Q: What are the starting sequences, and how does the binder sit?

A: The target is an arsenate reductase from Alphaproteobacteria: MITLYGIKTCETCRKATRALEEAGREVTVVDLRKDPPTTAFLEALIAAAPDKALNRSSATWRKLPDEEKARAETDLAGLLRDNPTLIKRPVIMDEDGGLYVGWNAETKFALGP

The starting design is a three-helix minibinder: ESEVERLRREVIRLLRELIRMGGVSAAQRELARELARELRHTPFSRDRLERILRRARRILRRARRAARQ

Predicted structure:
Amino acid sequence: MITLYGIKTCETCRKATRALEEAGREVTVVDLRKDPPTTAFLEALIAAAPDKALNRSSATWRKLPDEEKARAETDLAGLLRDNPTLIKRPVIMDEDGGLYVGWNAETKFALGP
Amino acid sequence: ESEVERLRREVIRLLRELIRMGGVSAAQRELARELARELRHTPFSRDRLERILRRARRILRRARRAARQ
């Protein structure tokens, strides 16, 4: 069972889910807004992908006050908890608990058809 | 040379073999190409390299079996 963490409006998340299911994988989808991530999950994500966990390309990031943007350096887990749309999506956990961030060549090669 | 660097070189070698094989899909070949480029320029942790290695070995075994039949 693969777990995909995303949000409802994320087209890449839907595309990744479809591709994994077509490859014969059983996929459970977790919506980060409906099921807010724990601090422990966010800390694990940041540890696994320190440069990629924060989506600096998001409209949410661009609209944040400078004071809130500064939290990326001092309290990244808290910032992501408060603003789930800043989490890089999708985050995919394989059956062994391995984390993949993004629907990129590494993730597609490891998990895809 | 470290164990991680040896592993990285082995992963790159297998990805290049996949690129040349006839029994590998065009999509898998292109992904192997992209990943091999990334591995030459970006450090990967041991765990990530081992996951790629296991996957590459599985694809190679399947392709080699198909070629014999």

Every structure and effect here is a computed prediction, with no binding measurements behind it. All changes are in the binder, and residues numbered above 69 are always the target's.

The binder surrounds target Phe109 with Leu15, Leu18, Leu31, Leu35, Ile52, Ala56 and Ile59. Its Arg48 forms a salt bridge with Glu106, Arg51 lies against Tyr100, and Gln28 and Arg55 hydrogen-bond to the backbone at the target's tail, which ends at Pro113.

Q: Do Leu15→Met, Gly22→Pro and Ala27→Glu leave the target more firmly bound in the prediction?

A: Yes, more firmly, and this becomes the working design. Met15, in the first helix, touches Phe109 as leucine does. Pro22 sits in a loop off the interface, and Glu27 only grazes Pro113. These contacts do little to explain the gain.

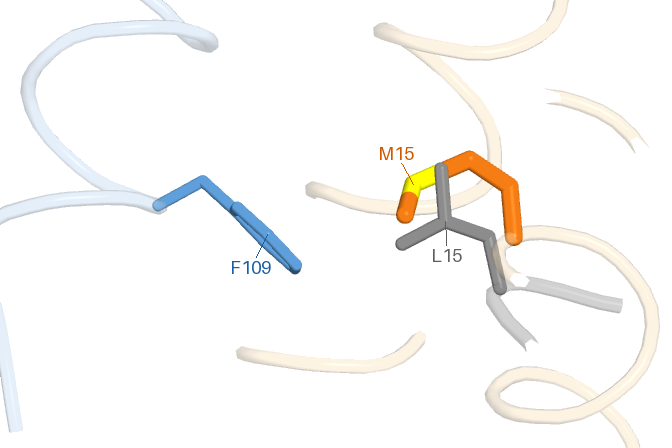
Leu15→Met beside target Phe109, with the old side chain gray, the new one orange and target residues blue. Each close-up shows one of several predicted models, with close polar atoms joined by dashes; the description keeps to bonds found in a majority of the models.

Q: Is predicted binding better or worse after Glu34→Lys, Ile52→Asn and Arg55→Ala?

A: Far worse. Lys34 loses glutamate's contact with Ala105. Asn52 leaves Phe109 to hydrogen-bond with Glu106, while Ala55 keeps its packing but cannot bond to the tail. Losing a hydrophobic neighbor of Phe109 may be costly, though the three effects cannot be separated.

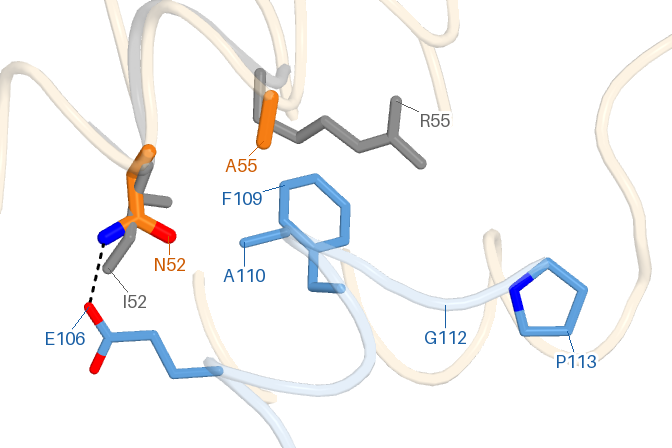
Arg55→Ala and Ile52→Asn with target Glu106, Phe109, Ala110 and Pro113.

Q: Is the Arg62→Leu variant predicted to bind more tightly than the working design?

A: No, predicted binding is essentially unchanged, so Arg62 stays. Neither side chain makes steady contact with the target from this spot late in the third helix.

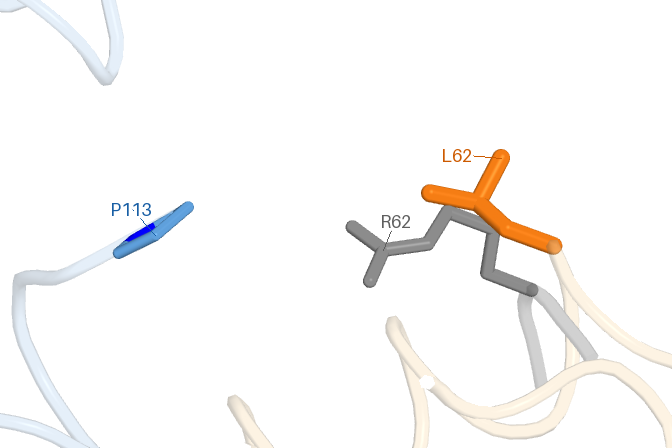
Arg62→Leu with target Pro113.

Q: After Glu27→Val, Gln28→Val and Arg48→His, does predicted binding go down?

A: Yes, steeply, and no reliable arrangement of the pair emerges. Valine's side chain cannot make Gln28's hydrogen bond to Pro113, and histidine, shorter and mostly neutral, is a poor substitute in Arg48's salt bridge with Glu106. Either loss could contribute.

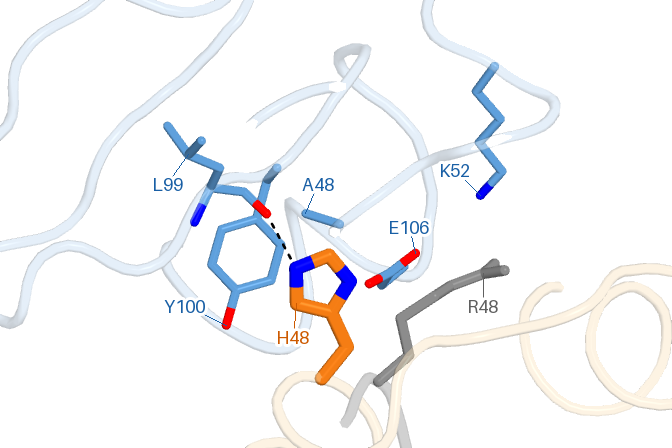
Arg48→His with target Lys52, Tyr100 and Glu106.

Q: What is the predicted effect of Leu35→Phe, Arg48→Trp and Ile52→Lys?

A: Negative, strongly so, with the binder's placement left uncertain. Leu35 and Ile52 both line the pocket for Phe109, which a larger ring might crowd and a charge would make less hydrophobic. Tryptophan also removes the charge that pairs with Glu106.

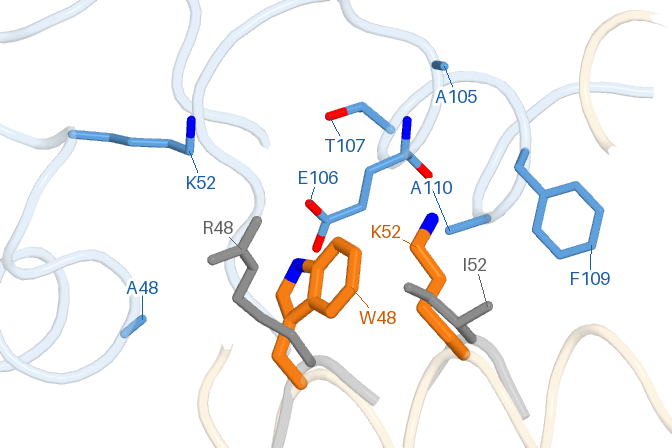
Arg48→Trp and Ile52→Lys overlaid near target Glu106 and Phe109.

Q: Should we expect improvement from Glu34→Tyr, Arg48→Ile and Arg55→Val?

A: No, expect a large decline, without a dependable model of the complex. The original residues supply a contact with Ala105, the salt bridge and several bonds to the tail. Every replacement of Arg48 so far fares badly, but always alongside other changes.

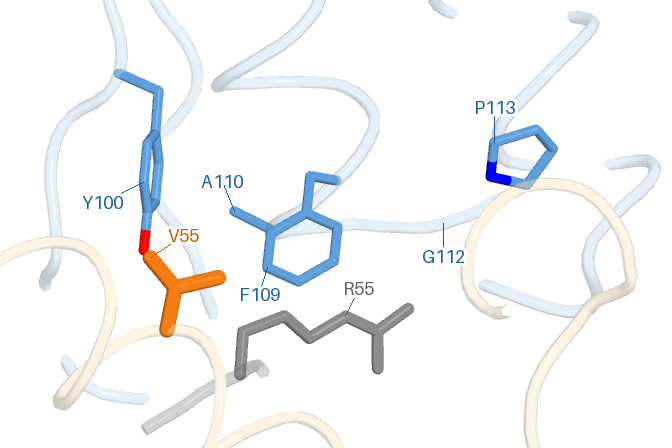
Arg55→Val with target Phe109, Ala110, Gly112 and Pro113.

Q: Does Arg55→Asp alone give a firmer predicted hold on the target?

A: No, a much looser one. Aspartate still rests against Phe109 and Ala110, but arginine's hydrogen bonds to their backbone and to Gly112 and Pro113 disappear. A negative charge probably sits badly among backbone oxygens near the chain's end.

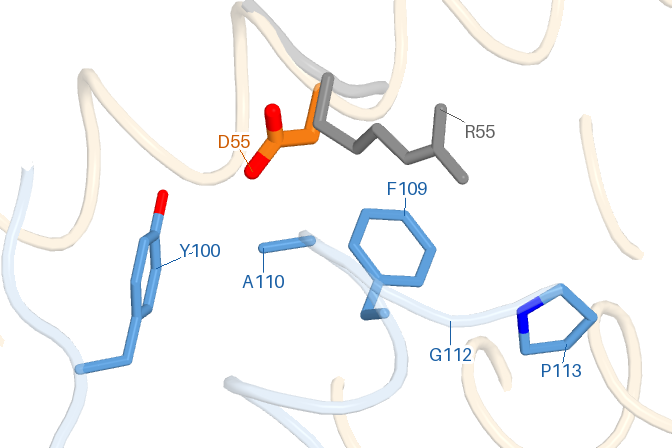
Arg55→Asp with target Phe109, Ala110, Gly112 and Pro113.

Q: Would the binder be predicted to do better or worse with Leu35→Met, Glu38→Gln, Arg51→Tyr and Arg55→Ile?

A: Worse, and it shifts on the target. Tyr51 leaves Leu99 and Tyr100 to bond with the Val101 backbone and touch target Ala49, Lys52 and Glu106. Ile55 adds packing on Tyr100 and Glu106 but drops the tail bonds. Positions 31, 34, 35 and 38 all lose touch with Ala105, and the new contacts apparently do not compensate.

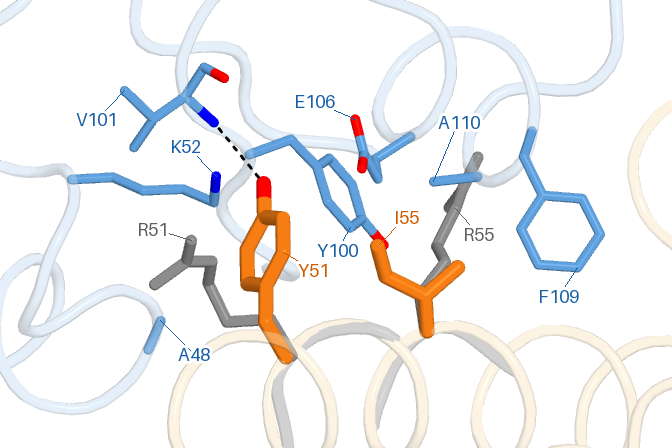
Arg51→Tyr and Arg55→Ile overlaid with target Lys52, Tyr100, Val101 and Phe109.

Q: Does the Arg51→Gln variant bind more tightly in the prediction?

A: No, predicted binding is far weaker, and the binder finds no convincing position. Arg51 reaches from the third helix to a target strand, lying on Tyr100 and bonding to the Leu99 backbone. Glutamine probably lacks the reach and the flat, charged tip to do both.

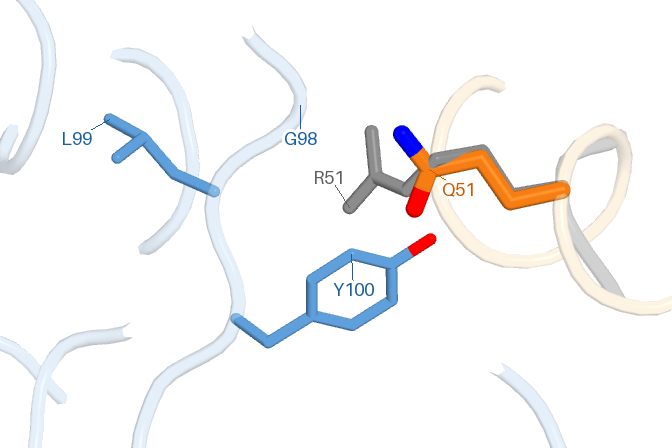
Arg51→Gln with target Gly98, Leu99 and Tyr100.

Q: With Arg55→Ala by itself, does predicted binding fall?

A: No, it rises, and this becomes the working design. Alanine keeps the packing on Phe109 and Ala110. The tail loses its bonds from Arg55 and Gln28, but Arg58 now bonds to Gly112 and Pro113, and Arg62 to Pro113. A small, neutral side chain seems to make room for them. The earlier decline with Ala55 therefore points toward Lys34 or Asn52.

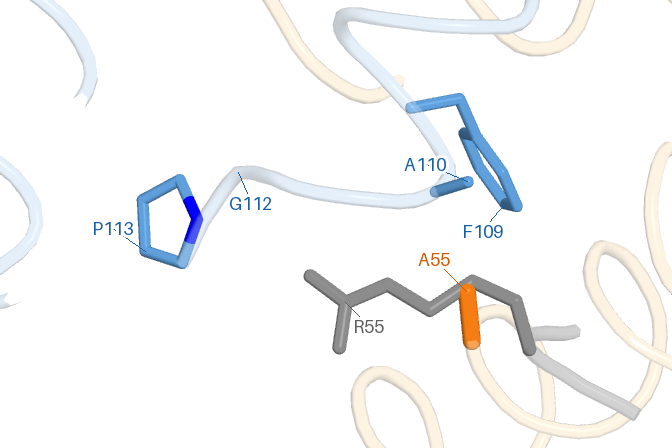
Arg55→Ala with target Phe109, Ala110, Gly112 and Pro113.

Q: Briefly, what is the computed effect of Leu31→Ile, Glu34→Arg, Arg51→Leu and Ile52→Met?

A: Sharply negative, leaving no trustworthy binding position. Leucine cannot make Arg51's hydrogen bonds to Leu99 and Tyr100, a likely cause given the glutamine result. The other changes alter side chains resting on Ala105 or Phe109 and may add to the cost.

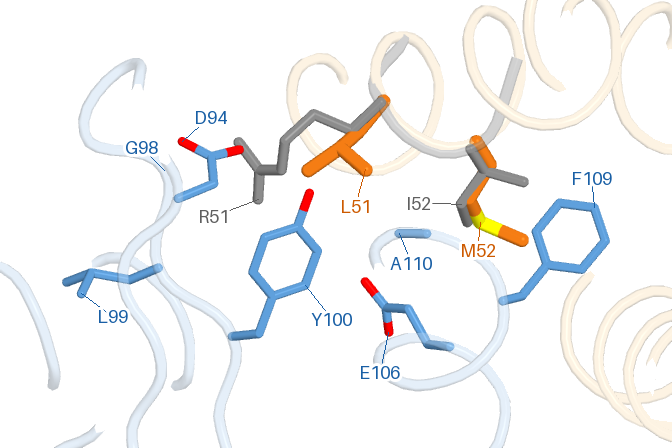
Arg51→Leu and Ile52→Met overlaid with target Leu99, Tyr100, Glu106 and Phe109.

Q: If we introduce Ile52→Leu, Ile59→Lys and Arg62→Ala, should we expect improvement?

A: No, expect no meaningful difference, so the working design stands. Lys59 keeps isoleucine's contact with Phe109 and adds backbone bonds to Phe109 and Pro113. However, Leu52 only brushes Glu106 and Phe109, and Ala62 gives up the bond to Pro113. Gains and losses may cancel.

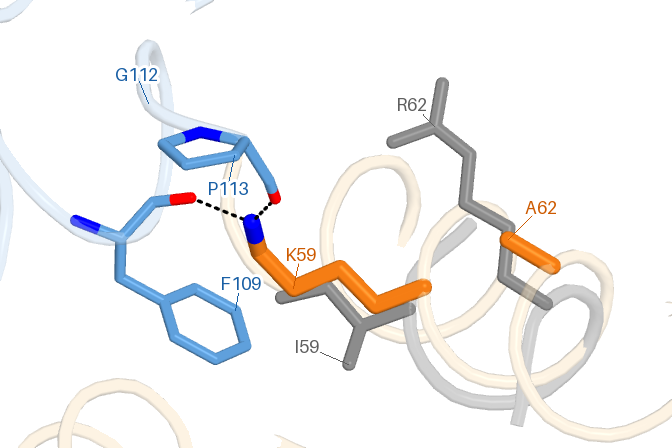
Ile59→Lys and Arg62→Ala with target Phe109, Gly112 and Pro113.

Q: Is the target predicted to be held more firmly after Leu31→Phe, Arg51→Lys and Arg58→Met?

A: No, less firmly. Phe31 trades contact with Lys108 for Glu106, while neighboring Glu34 and Leu35 lose Ala105. Lys51 still reaches Leu99 and lies on Tyr100, but no longer bonds to the tyrosine. Met58 lets go of the tail. Any of these could contribute.

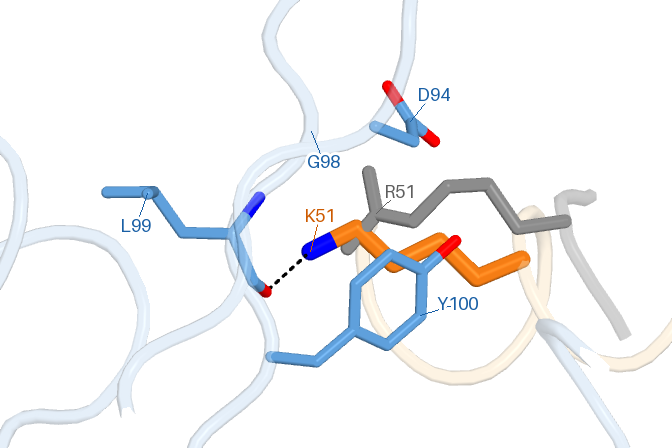
Arg51→Lys with target Gly98, Leu99 and Tyr100.

Q: Is modelled binding better or worse with Leu18→Tyr?

A: Much worse. Tyrosine still touches Phe109 from the first helix, but Leu31 loses that ring, Leu35 loses Ala105, and Arg51 loses its bond to Tyr100. The bulkier side chain seems to disturb the fit around the pocket.

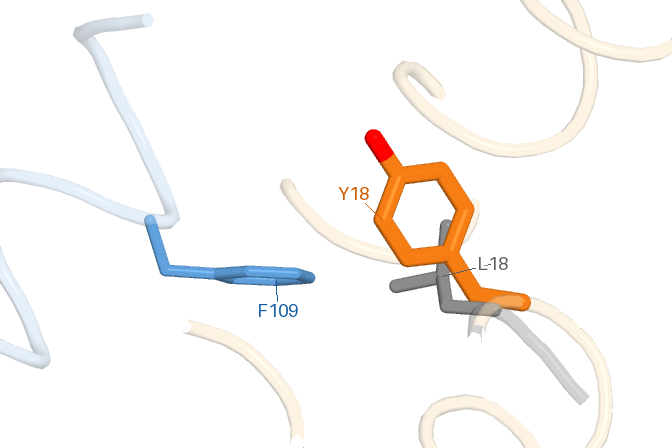
Leu18→Tyr overlaid beside target Phe109.

Q: Do Gln28→Tyr, Ala32→Gly, Arg51→Lys and Ala55→Gly give tighter predicted binding?

A: No, it is predicted to be far weaker. Tyr28 gains a backbone bond to Lys108 and packs along the target's end, but Lys51 keeps only its packing on Tyr100. Both glycines scarcely reach Phe109, and Ile52 and Ala56 lose it. Glycine's flexibility may loosen the helices that form the pocket.

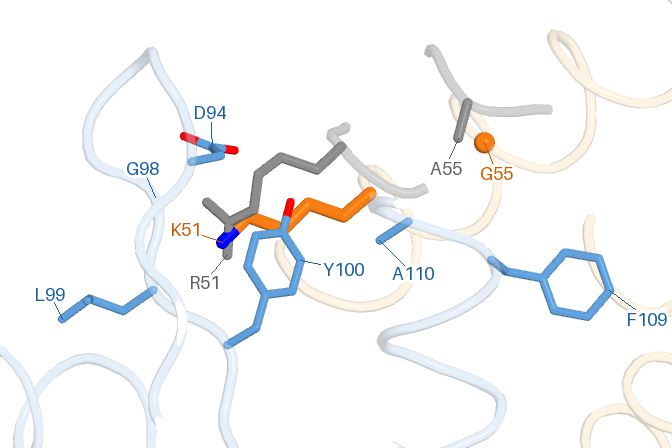
Arg51→Lys and Ala55→Gly with target Leu99, Tyr100, Phe109 and Ala110.

Q: Does predicted binding drop after Arg58→Lys?

A: Yes, a long way, although the charge is the same. Lys58 makes no steady contact where arginine bonds to Gly112 and Pro113. Arg62 also releases the tail, and Arg51 exchanges its Tyr100 bond for a salt bridge with Glu106. Arginine's longer, forked tip probably matters for holding this backbone.

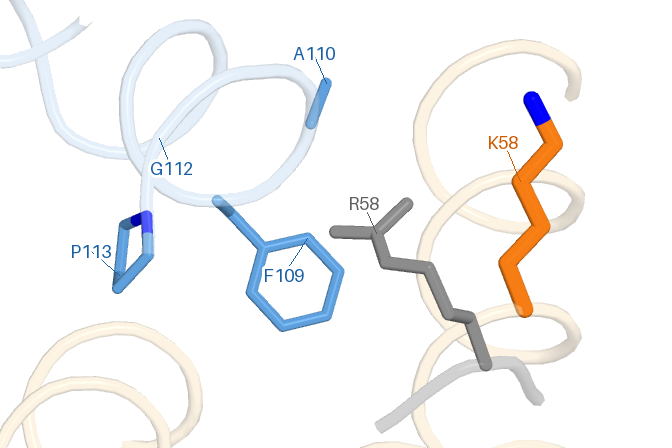
Arg58→Lys with target Ala110, Gly112 and Pro113.

Q: In short, what is the predicted effect of Leu35→Val, Ala55→Met and Ile59→Asn?

A: Heavily negative, and how the two would meet is unclear. All three positions touch Phe109. Valine may leave a gap, methionine adds bulk where alanine fits, and asparagine replaces a hydrophobic surface with a short polar group. None can be singled out.

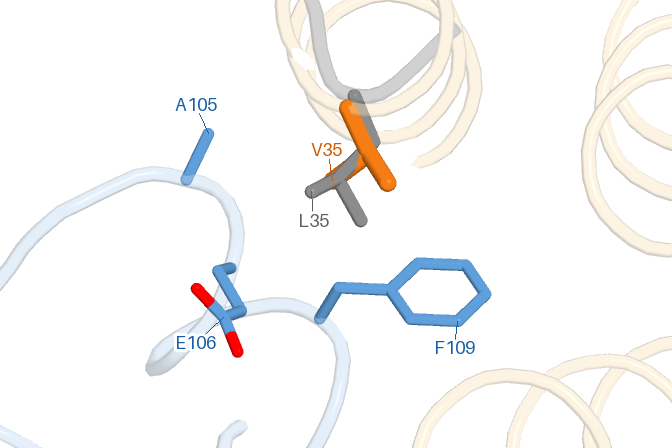
Leu35→Val with target Ala105, Glu106 and Phe109.

Q: Should we expect the binder to improve with Gln28→Asn, Arg37→Val, Thr42→Glu and Ile59→Lys?

A: Yes, improvement is expected, and these changes are kept. Asn28 bonds to Pro113, which glutamine only skims in the working design. Lys59 stays on Phe109 and bonds to the backbone of Phe109, Gly112 and Pro113. Arg58 gains Ala110, while it and Arg62 release Pro113. Positions 37 and 42 make no steady target contact before or after. A better-held tail is a plausible reason, though no one change can take the credit.

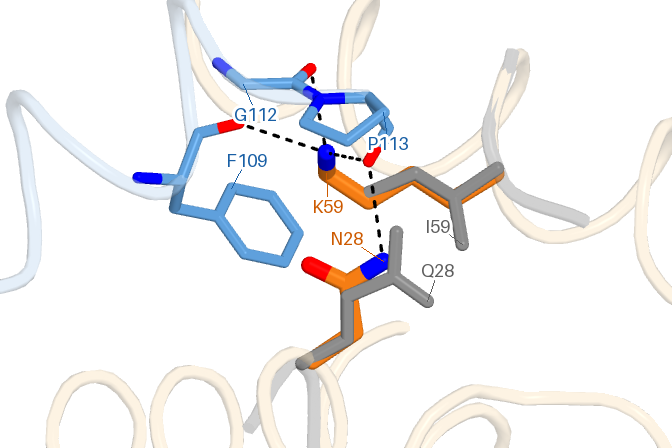
Ile59→Lys and Gln28→Asn with target Phe109, Gly112 and Pro113.

Q: Which design is best overall?

A: That last one: ESEVERLRREVIRLMRELIRMPGVSAENRELARELAVELRHEPFSRDRLERILRAARRKLRRARRAARQ

It carries Leu15→Met, Gly22→Pro, Ala27→Glu, Gln28→Asn, Arg37→Val, Thr42→Glu, Arg55→Ala and Ile59→Lys. It is predicted to bind far better than the starting design, with a confidently modelled interface.

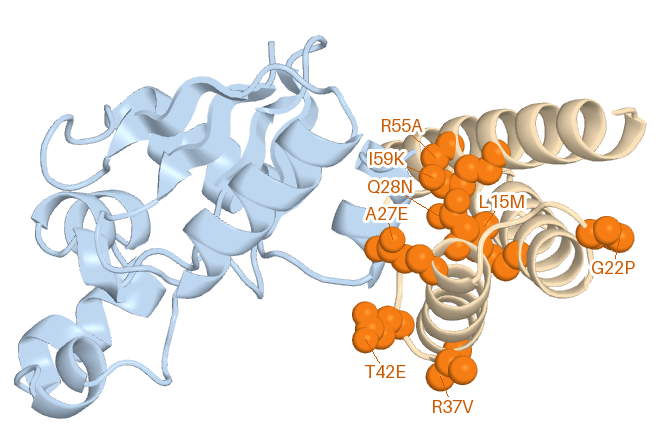
The final complex, with the target pale blue, the binder pale orange and side chains that differ from the start as orange spheres.

Q: What does this target want from a binder?

A: The predictions favor a snug hydrophobic pocket for target Phe109, built from the binder's Met15, Leu18, Leu31, Leu35, Ile52, Ala55 and Ala56. At position 55, alanine outperforms both arginine and aspartate.

Around that pocket, they favor Arg51 against Leu99 and Tyr100, and hydrogen-bond donors for the tail's backbone: Arg58, along with Asn28 and Lys59, whose long chain also covers Phe109. The salt bridge from Arg48 to Glu106 and the contact from Glu34 to Ala105 look worth keeping, although neither position is tested alone.

The clearest things to avoid are tyrosine at 18, glutamine at 51, aspartate at 55 and lysine at 58. On weaker evidence from combined changes, the predictions also disfavor glycine or larger rings around the pocket, and polar side chains at 52.